Side-chain replacements in a nanobody directed at a Bacteroidota HTH domain-containing protein

The target was an HTH domain-containing protein from Bacteroidota.

Target sequence: MSNNSISKLDYLNQLIRTKATGSPERLAKKMAVCKRSVFSYLDILRELGAKIAYDQYKKTYYYEEAGTFNFKFQKES

Starting nanobody, numbered sequentially along the chain: QVQLVETGGGLVQPGGSLRLSCTASGFTSDYENATWYRQAPGKQRELVAVILLKDGGSNYTDSVRGRFTISRDNTKNMVYLQMNSLKPEDTAVYYCNVDLNDSWGQGTQVTVSS

The predicted pose of the binder on its target:
Amino acid sequence: MSNNSISKLDYLNQLIRTKATGSPERLAKKMAVCKRSVFSYLDILRELGAKIAYDQYKKTYYYEEAGTFNFKFQKES
Amino acid sequence: QVQLVETGGGLVQPGGSLRLSCTASGFTSDYENATWYRQAPGKQRELVAVILLKDGGSNYTDSVRGRFTISRDNTKNMVYLQMNSLKPEDTAVYYCNVDLNDSWGQGTQVTVSS
């Protein structure tokens, strides 16, 4: 990607979907946040219904059930 | 540095509606997301909704999906939570946040009771 124009939450969702997060430390660098914030963003996705696990062998977070999140603009009534 | 002020809470009957507002002093276009959380007595603070400030994309927890709407007014630097079809289990102090900052406002009390 040419730059990080997408939100950190969308970026995190994409990395988890593609099993490309890396370790928590590496994920923090990718997102340009501290490691504490990585856990907070993961918690947001979990509270939105995602089941997220960590694969220690592959060094990646992944969704335990097939799925994704969509953050779509909602038209105001 | 960021000061968050929540308003719009109150006492309402089941099935009623309320609109919560969030202002942040020092609010800038650099923030990427805004969130609403709530905390009932004796419970942990829980997420309610999130909005991506760049494009307005939003998502909700299952307990409020279809009843609550998070939104932003770009001209006033405000974030809102429209709460419809309120239930007694929605009773809580509601808090907003931006970019999951460590400081919280005082919150606004929502009480749903007959």

All structures and binding effects below are model predictions, and experiments might show something different.

(1) The first candidate changed glutamate 32 to aspartate in CDR1. Glu32 had rested against target Lys8, forming a salt bridge with it and a hydrogen bond to its backbone. The modelled interaction got much stronger, and this became the best design so far. Asp32 gave up the salt bridge, kept the backbone bond and lay against both Ser7 and Lys8. A close fit of the shorter side chain probably mattered more than the ion pair.

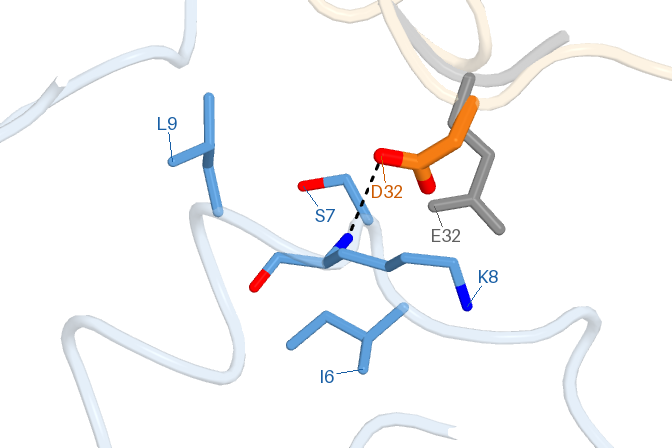
Glutamate 32 to aspartate near target Ser7 and Lys8, with the old side chain gray, the new one orange and target residues blue. These views use one predicted model apiece and draw its polar contacts as dashes; some don't hold up in repeat predictions, and the text doesn't count them.

(2) In CDR2, leucine 52 was changed to phenylalanine. The leucine had contacted target Ser7, Leu9 and Phe71. The replacement was predicted to be severely damaging and was dropped. No reliable binding arrangement emerged, perhaps because a rigid ring could not fit the space that suited a branched aliphatic side chain.

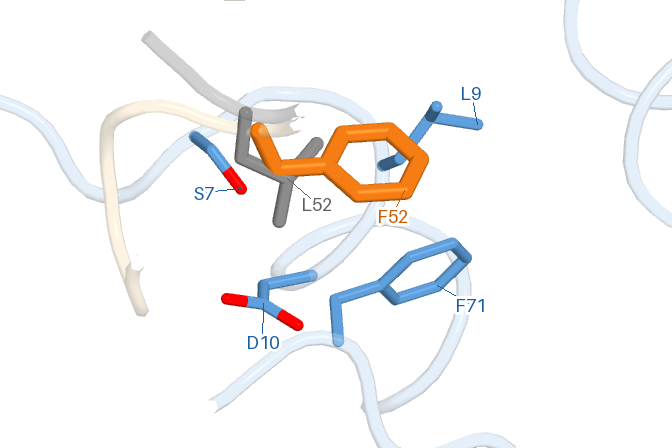
Leucine 52 to phenylalanine, overlaid on the earlier pose beside target Ser7, Leu9 and Phe71.

(3) This candidate combined aspartate 32 to glutamate with aspartate 102 to glycine in CDR3. Asp32 had engaged target Ser7 and Lys8, while Asp102 formed a salt bridge with target Arg36. It was expected to be a far weaker binder. Glu32 recovered its salt bridge with Lys8 but left Ser7, and Gly102 made no lasting contact. Given candidate 1, the return to glutamate could explain the loss, so the value of Asp102 remained unclear.

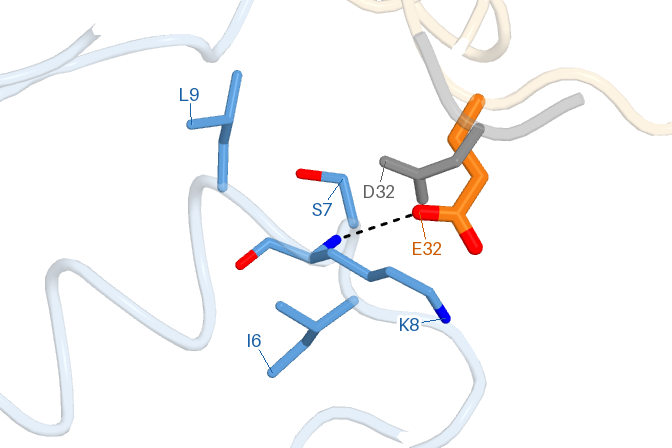
Aspartate 32 to glutamate, with target Ile6, Ser7, Lys8 and Leu9.

(4) Valine 50 to tyrosine was paired with aspartate 55 to tyrosine, both in CDR2. Val50 had touched target Phe71, and Asp55 sat near the like charge of target Asp10. The modelled interaction became much weaker, and neither replacement was kept. The nanobody could not be placed with confidence. Added bulk may have outweighed any relief of charge repulsion, although neither ring could be blamed individually.

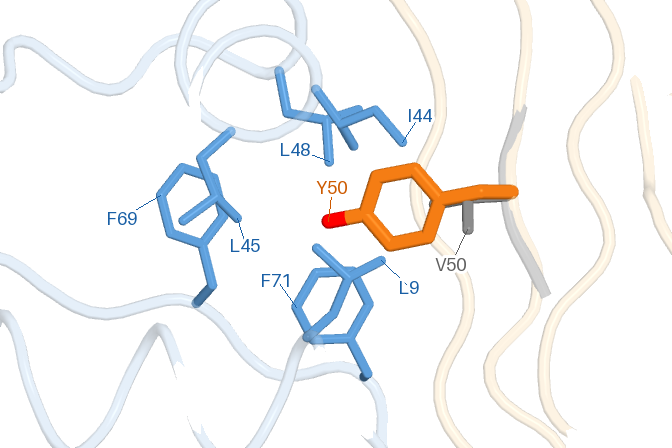
Valine 50 to tyrosine, overlaid on the earlier pose near target Leu9, Ile44, Leu48 and Phe71.

(5) Leucine 52, which lay among target Ser7, Leu9 and Phe71, was changed to tyrosine. A far weaker binder was predicted. As with phenylalanine, the position of the nanobody was uncertain, suggesting that an aromatic ring fitted poorly here with or without a hydroxyl group.

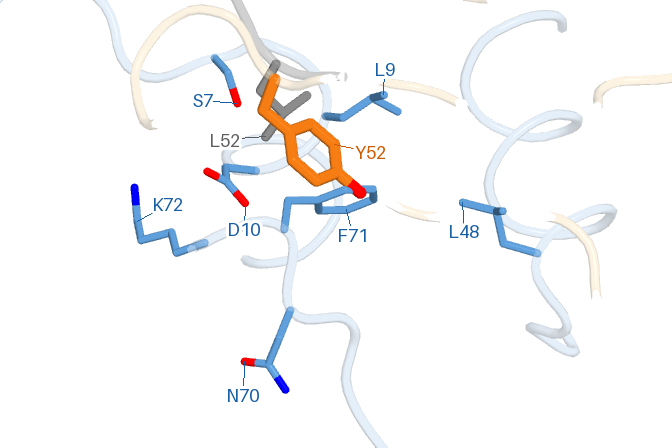
Leucine 52 to tyrosine, overlaid on the earlier pose with target Ser7, Leu9, Asp10 and Phe71.

(6) The next replacement was aspartate 32 to arginine. The aspartate had nestled against target Ser7 and Lys8, bonding to the Lys8 backbone. The change was predicted to be highly damaging. No dependable complex was obtained. Arginine is long, positively charged and a poor hydrogen-bond acceptor, all plausible drawbacks beside a lysine and its backbone.

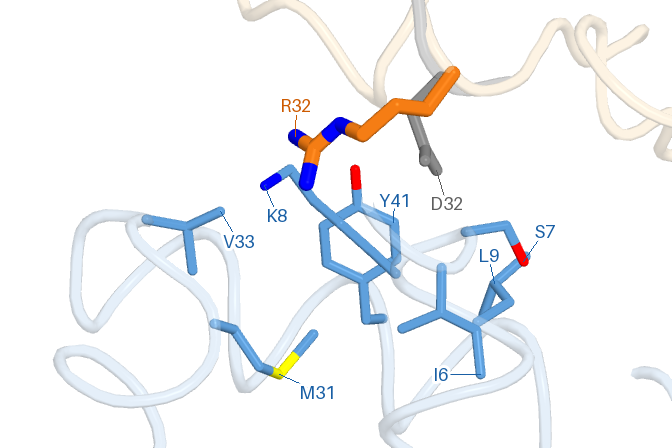
Aspartate 32 to arginine, overlaid on the earlier pose near target Ser7, Lys8 and Tyr41.

(7) Asparagine 33 to leucine in CDR1 was combined with glycine 57 to leucine in CDR2. Asn33 had hydrogen-bonded to target Tyr41, whereas Gly57 only grazed target Phe71 and Lys72. The pair was predicted to be advantageous, and this candidate, which retained Asp32, became the best design so far. Leu33 lay against Tyr41, and Leu57 reached Phe73, Gln74 and Lys75 in the target's C-terminal loop. Binder Asp32 also gained a hydrogen bond to target Ser7, and binder Leu52 met target Asp10. Burying more nonpolar surface probably helped, but the credit could not be divided between the leucines.

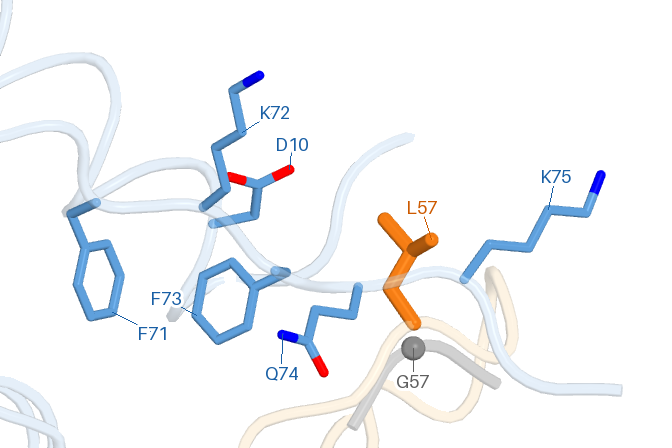
Glycine 57 to leucine, alongside target Phe71, Lys72, Phe73, Gln74 and Lys75.

(8) Leucine 33, now resting on target Tyr41, was changed to glutamate. The modelled interaction weakened sharply, so the leucine stayed. No convincing pose was found. A carboxylate would be costly to strip of water beside Tyr41 and the nonpolar Leu9 and Ile44 of the target, which may explain the result.

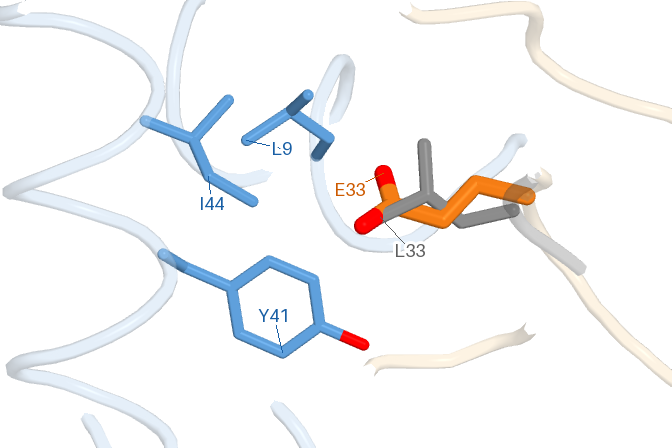
Leucine 33 to glutamate, overlaid on the earlier pose with target Leu9, Tyr41 and Ile44.

(9) This candidate carried leucine 33 to threonine and, in CDR2, serine 58 to glycine. Leu33 had contacted target Tyr41, and Ser58 had hydrogen-bonded to the backbone of target Gln74, partly through its own backbone. Together they were predicted to be very damaging. Neither new residue held a steady contact, and binder Val50 and Leu52 lost target Phe73, although Val50 gained Leu9. Threonine may have been too short to reach Tyr41, and glycine may have loosened the backbone pairing; these effects were not separated.

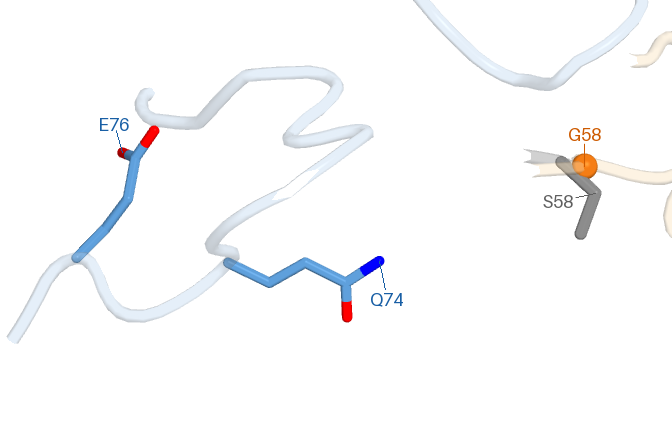
Serine 58 to glycine, next to target Gln74 and Glu76.

(10) Lysine 54 in CDR2, which only brushed target Asn4, Ile6 and Ser7, was changed to glutamine. The candidate was expected to be a weaker binder and was set aside. Gln54 found no stable partner, binder Asp32 lost its hydrogen bond to target Ser7, and binder Leu52 and Asp55 moved away from target Asp10. The lysine's own contacts hardly explained this, so it may have acted indirectly, by positioning the loop or offsetting nearby negative charge.

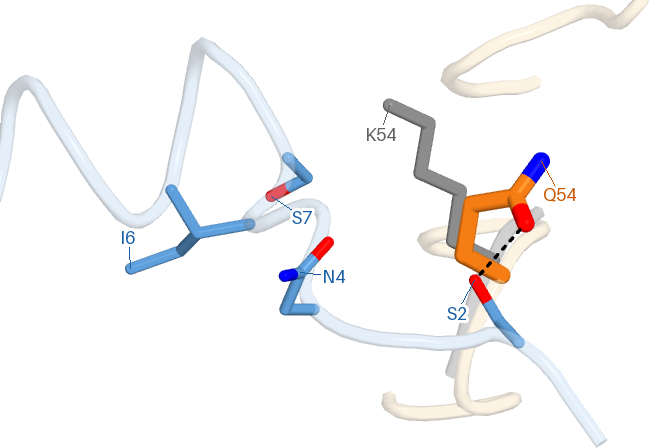
Lysine 54 to glutamine, near target Asn4, Ile6 and Ser7.

(11) Glycine 56 to leucine and asparagine 59 to valine were introduced together in CDR2. Gly56 had been in marginal contact with target Gln74 and Glu76. Asn59 had lain against target Leu48 and Phe73 and hydrogen-bonded to the Lys72 backbone. The modelled interaction was far weaker. The complex had no well-defined arrangement, which could reflect either a loop that needed glycine's flexibility or the loss of the asparagine's hydrogen bond.

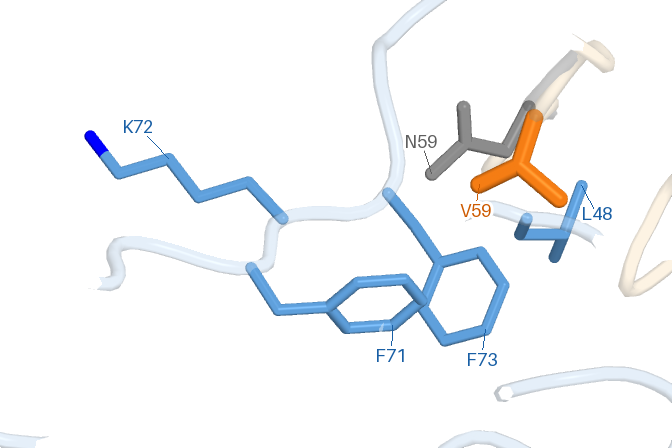
Asparagine 59 to valine, overlaid on the earlier pose beside target Leu48, Lys72 and Phe73.

(12) Aspartate 32 was changed to asparagine. The aspartate had fitted against target Ser7 and Lys8, with hydrogen bonds to Ser7 and the Lys8 backbone. Predicted binding fell steeply. Asn32 did little more than skim Ser7, and binder Leu52 lost contact with target Asp10. Since asparagine is nearly the same size as aspartate, the site appeared to need the charged carboxylate as well as the short reach.

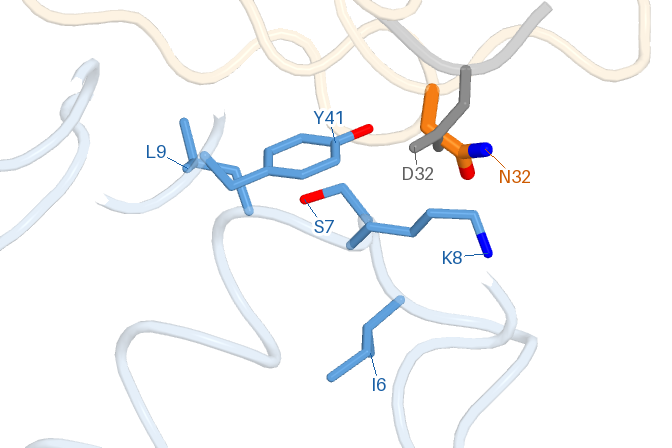
Aspartate 32 to asparagine, with target Ser7, Lys8, Leu9 and Tyr41.

(13) Asparagine 59 to valine was then made alone, at the residue that touched target Leu48 and Phe73 and bonded to the Lys72 backbone. It was predicted to be strongly damaging. Again no trustworthy pose resulted, so this replacement was sufficient to account for candidate 11. Valine might seem suited to such nonpolar neighbours, but it branches close to the backbone and lacks the amide that probably secured the target loop.

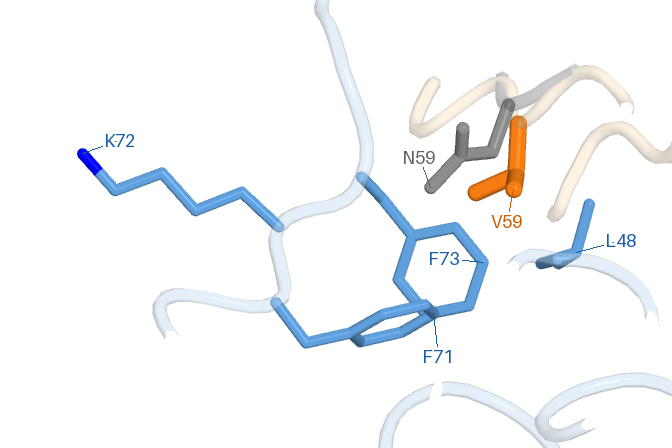
Asparagine 59 to valine, superimposed on the earlier pose among target Leu48, Phe71, Lys72 and Phe73.

(14) Leucine 52 to valine was combined with leucine 100 to glutamate in CDR3. Leu52 had spanned target Ser7, Leu9, Asp10 and Phe73, and Leu100 had leaned on helical target residues Ser40 and Tyr41. A much weaker binder was expected. The nanobody shifted, Val52 kept only Ser7, and binder Val50 lost target Phe73. Glu100 touched Ser40, Tyr41 and Ile44 but formed no salt bridge. An underfilled site at position 52, an unpaired charge at position 100, or both may have been responsible.

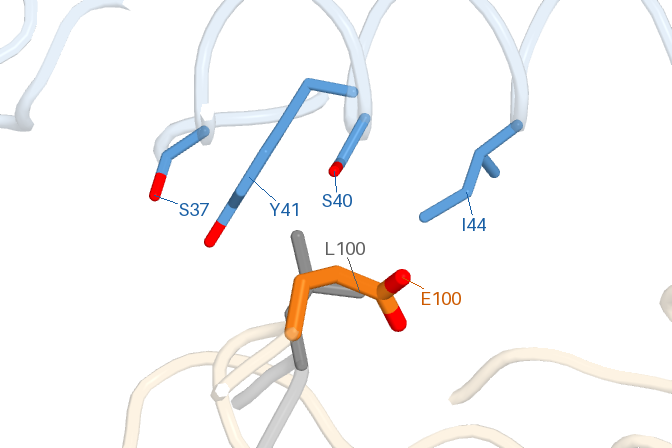
Leucine 100 to glutamate, facing target Ser37, Ser40, Tyr41 and Ile44.

(15) The next candidate had leucine 33 to alanine and, in CDR2, leucine 53 to isoleucine. Leu33 had sat against target Tyr41, while Leu53 scarcely reached target Ser7. The modelled interaction got weaker, and both leucines were retained. Neither new side chain engaged the target consistently. Binder Asp32 lost its Ser7 hydrogen bond and its close fit against Lys8, although binder Asn59 gained target Phe71. Removing the Tyr41 contact seemed the likelier cause, but it was not isolated.

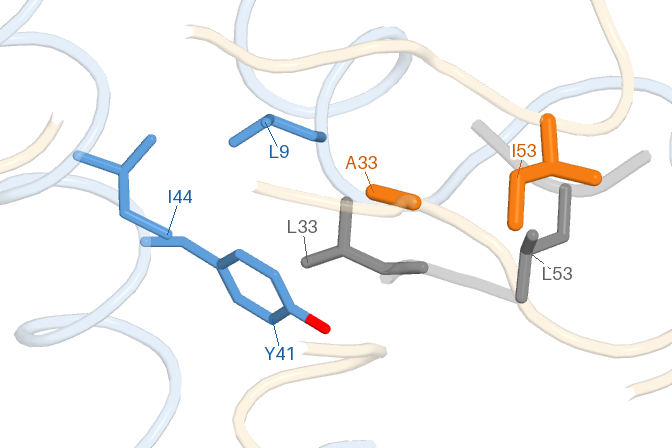
Leucine 33 to alanine and leucine 53 to isoleucine, shown with target Leu9, Tyr41 and Ile44.

(16) Aspartate 32 to tyrosine accompanied aspartate 55 to glutamate. Asp32 had hydrogen-bonded to target Ser7 and the Lys8 backbone, and Asp55 had been close to target Asp10. The prediction was of a severely damaging combination. Tyr32 touched Ser5 and Ser7 without those bonds. Glu55 reached Ile6 and bonded to the Ser7 backbone, but remained near the like charge of Asp10. Binder Leu33 traded target Tyr41 for Leu9, and binder Leu100 lost target Ser40. Earlier results at position 32 made the tyrosine the more probable cause.

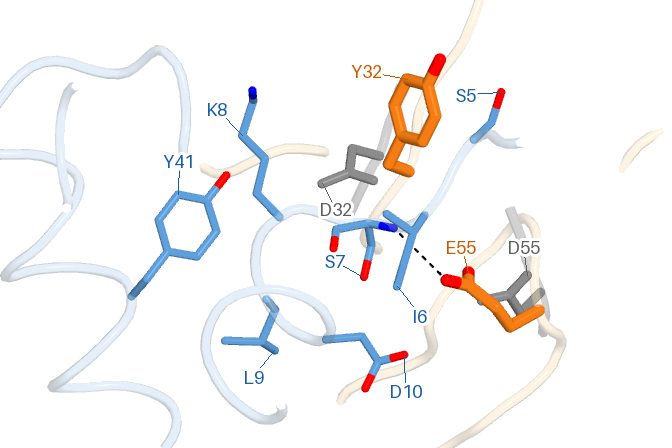
Aspartate 32 to tyrosine and aspartate 55 to glutamate, near target Ser5, Ile6, Ser7, Lys8 and Asp10.

(17) Threonine 35 to serine in CDR1 was paired with leucine 52 to arginine. Thr35 had lightly touched target Ile44, and Leu52 had contacted target Ser7, Leu9, Asp10 and Phe73. This was expected to be a far weaker binder. Its placement on the target was unresolved. Arginine could in principle pair with Asp10, but its length and charge probably suited Leu9 and Phe73 poorly. The serine's contribution was unknown.

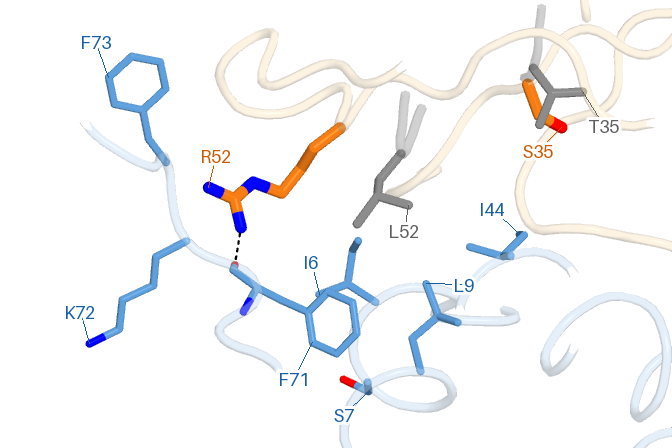
Leucine 52 to arginine and threonine 35 to serine, overlaid on the earlier pose with target Ser7, Leu9, Ile44 and Phe73.

(18) Aspartate 32 to glutamate was combined with leucine 33 to tyrosine. The original residues had engaged target Ser7 and Lys8, and target Tyr41, respectively. The modelled interaction grew much weaker. No credible pose remained to inspect. Glutamate had already been disfavored at position 32, so little could be concluded about a ring at position 33.

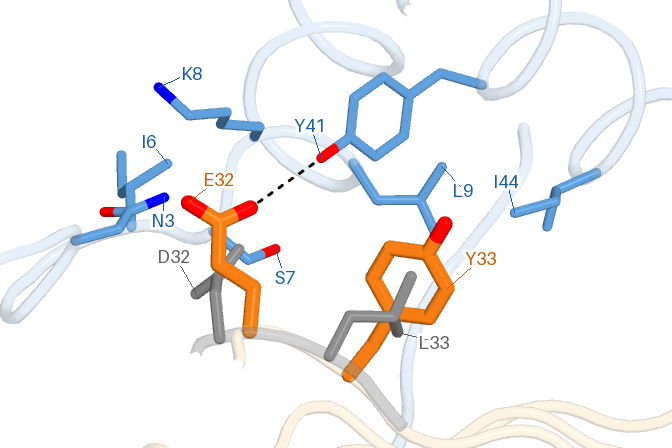
Aspartate 32 to glutamate and leucine 33 to tyrosine, overlaid on the earlier pose near target Ser7, Lys8 and Tyr41.

(19) Leucine 52 to tyrosine was made again, now with Leu33 and Leu57 present. Leu52 had been touching target Ser7, Leu9, Asp10 and Phe73. The replacement was predicted to be highly damaging. Tyr52 hydrogen-bonded to Ser7 and the Asp10 backbone and touched Phe71, but no longer met Leu9 or Phe73. Binder Asp32, Leu33 and Val50 lost their close contacts with target Lys8, Tyr41 and Leu48, respectively. The ring apparently displaced its neighbours, at a cost that the new hydrogen bonds did not repay.

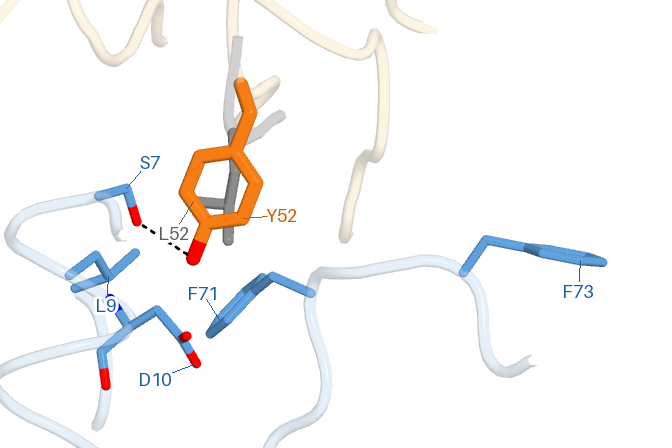
Leucine 52 to tyrosine, with target Ser7, Leu9, Asp10, Phe71 and Phe73.

Candidate 7 was the best design overall, carrying glutamate 32 to aspartate, asparagine 33 to leucine and glycine 57 to leucine. It was expected to be a much stronger binder than the starting nanobody, and its interface was predicted with confidence.

Final sequence: QVQLVETGGGLVQPGGSLRLSCTASGFTSDYDLATWYRQAPGKQRELVAVILLKDGLSNYTDSVRGRFTISRDNTKNMVYLQMNSLKPEDTAVYYCNVDLNDSWGQGTQVTVSS

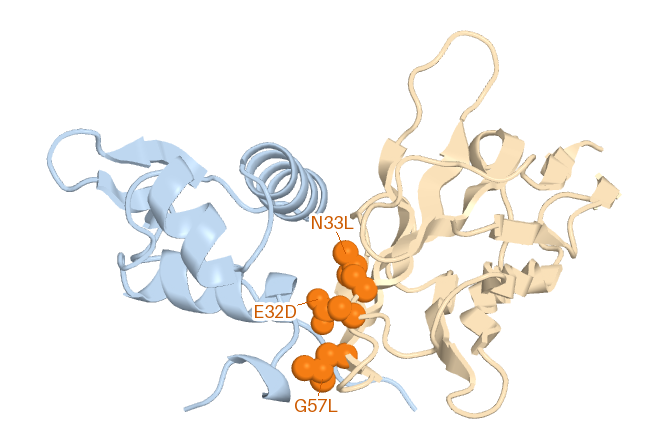
The final complex, with the target pale blue, the nanobody pale orange and the side chains that differ from the start as orange spheres.

For this target, the predictions favored a short carboxylate at binder position 32, bonded to target Ser7 and the Lys8 backbone, and a leucine at position 52 between target Leu9 and Phe73. Along the target's C-terminal loop they favored Asn59, bonded to the Lys72 backbone, and Lys54 was preferred to glutamine near the N-terminus. Leu33 against target Tyr41 and Leu57 against Phe73 to Lys75 were favored as a pair.

The modelled interface also rested on binder Ser58 pairing with the target Gln74 backbone, and on nonpolar side chains: Val50 against target Leu48 and Phe73, Leu100 against Ser40 and Tyr41, and framework Leu47 against Ile44, Glu47 and Leu48. None of these was replaced alone. Binder Asp55 stayed near the like charge of target Asp10, and whether removing it would help remained open.

The predictions argued against longer or uncharged residues at position 32, aromatic rings at 52, a negative charge at 33 and valine at 59, and less directly against shortening Leu33 or Leu52. Overall, they favored closely fitting aliphatic side chains and hydrogen bonds to the target backbone over extra bulk or a salt bridge to Lys8.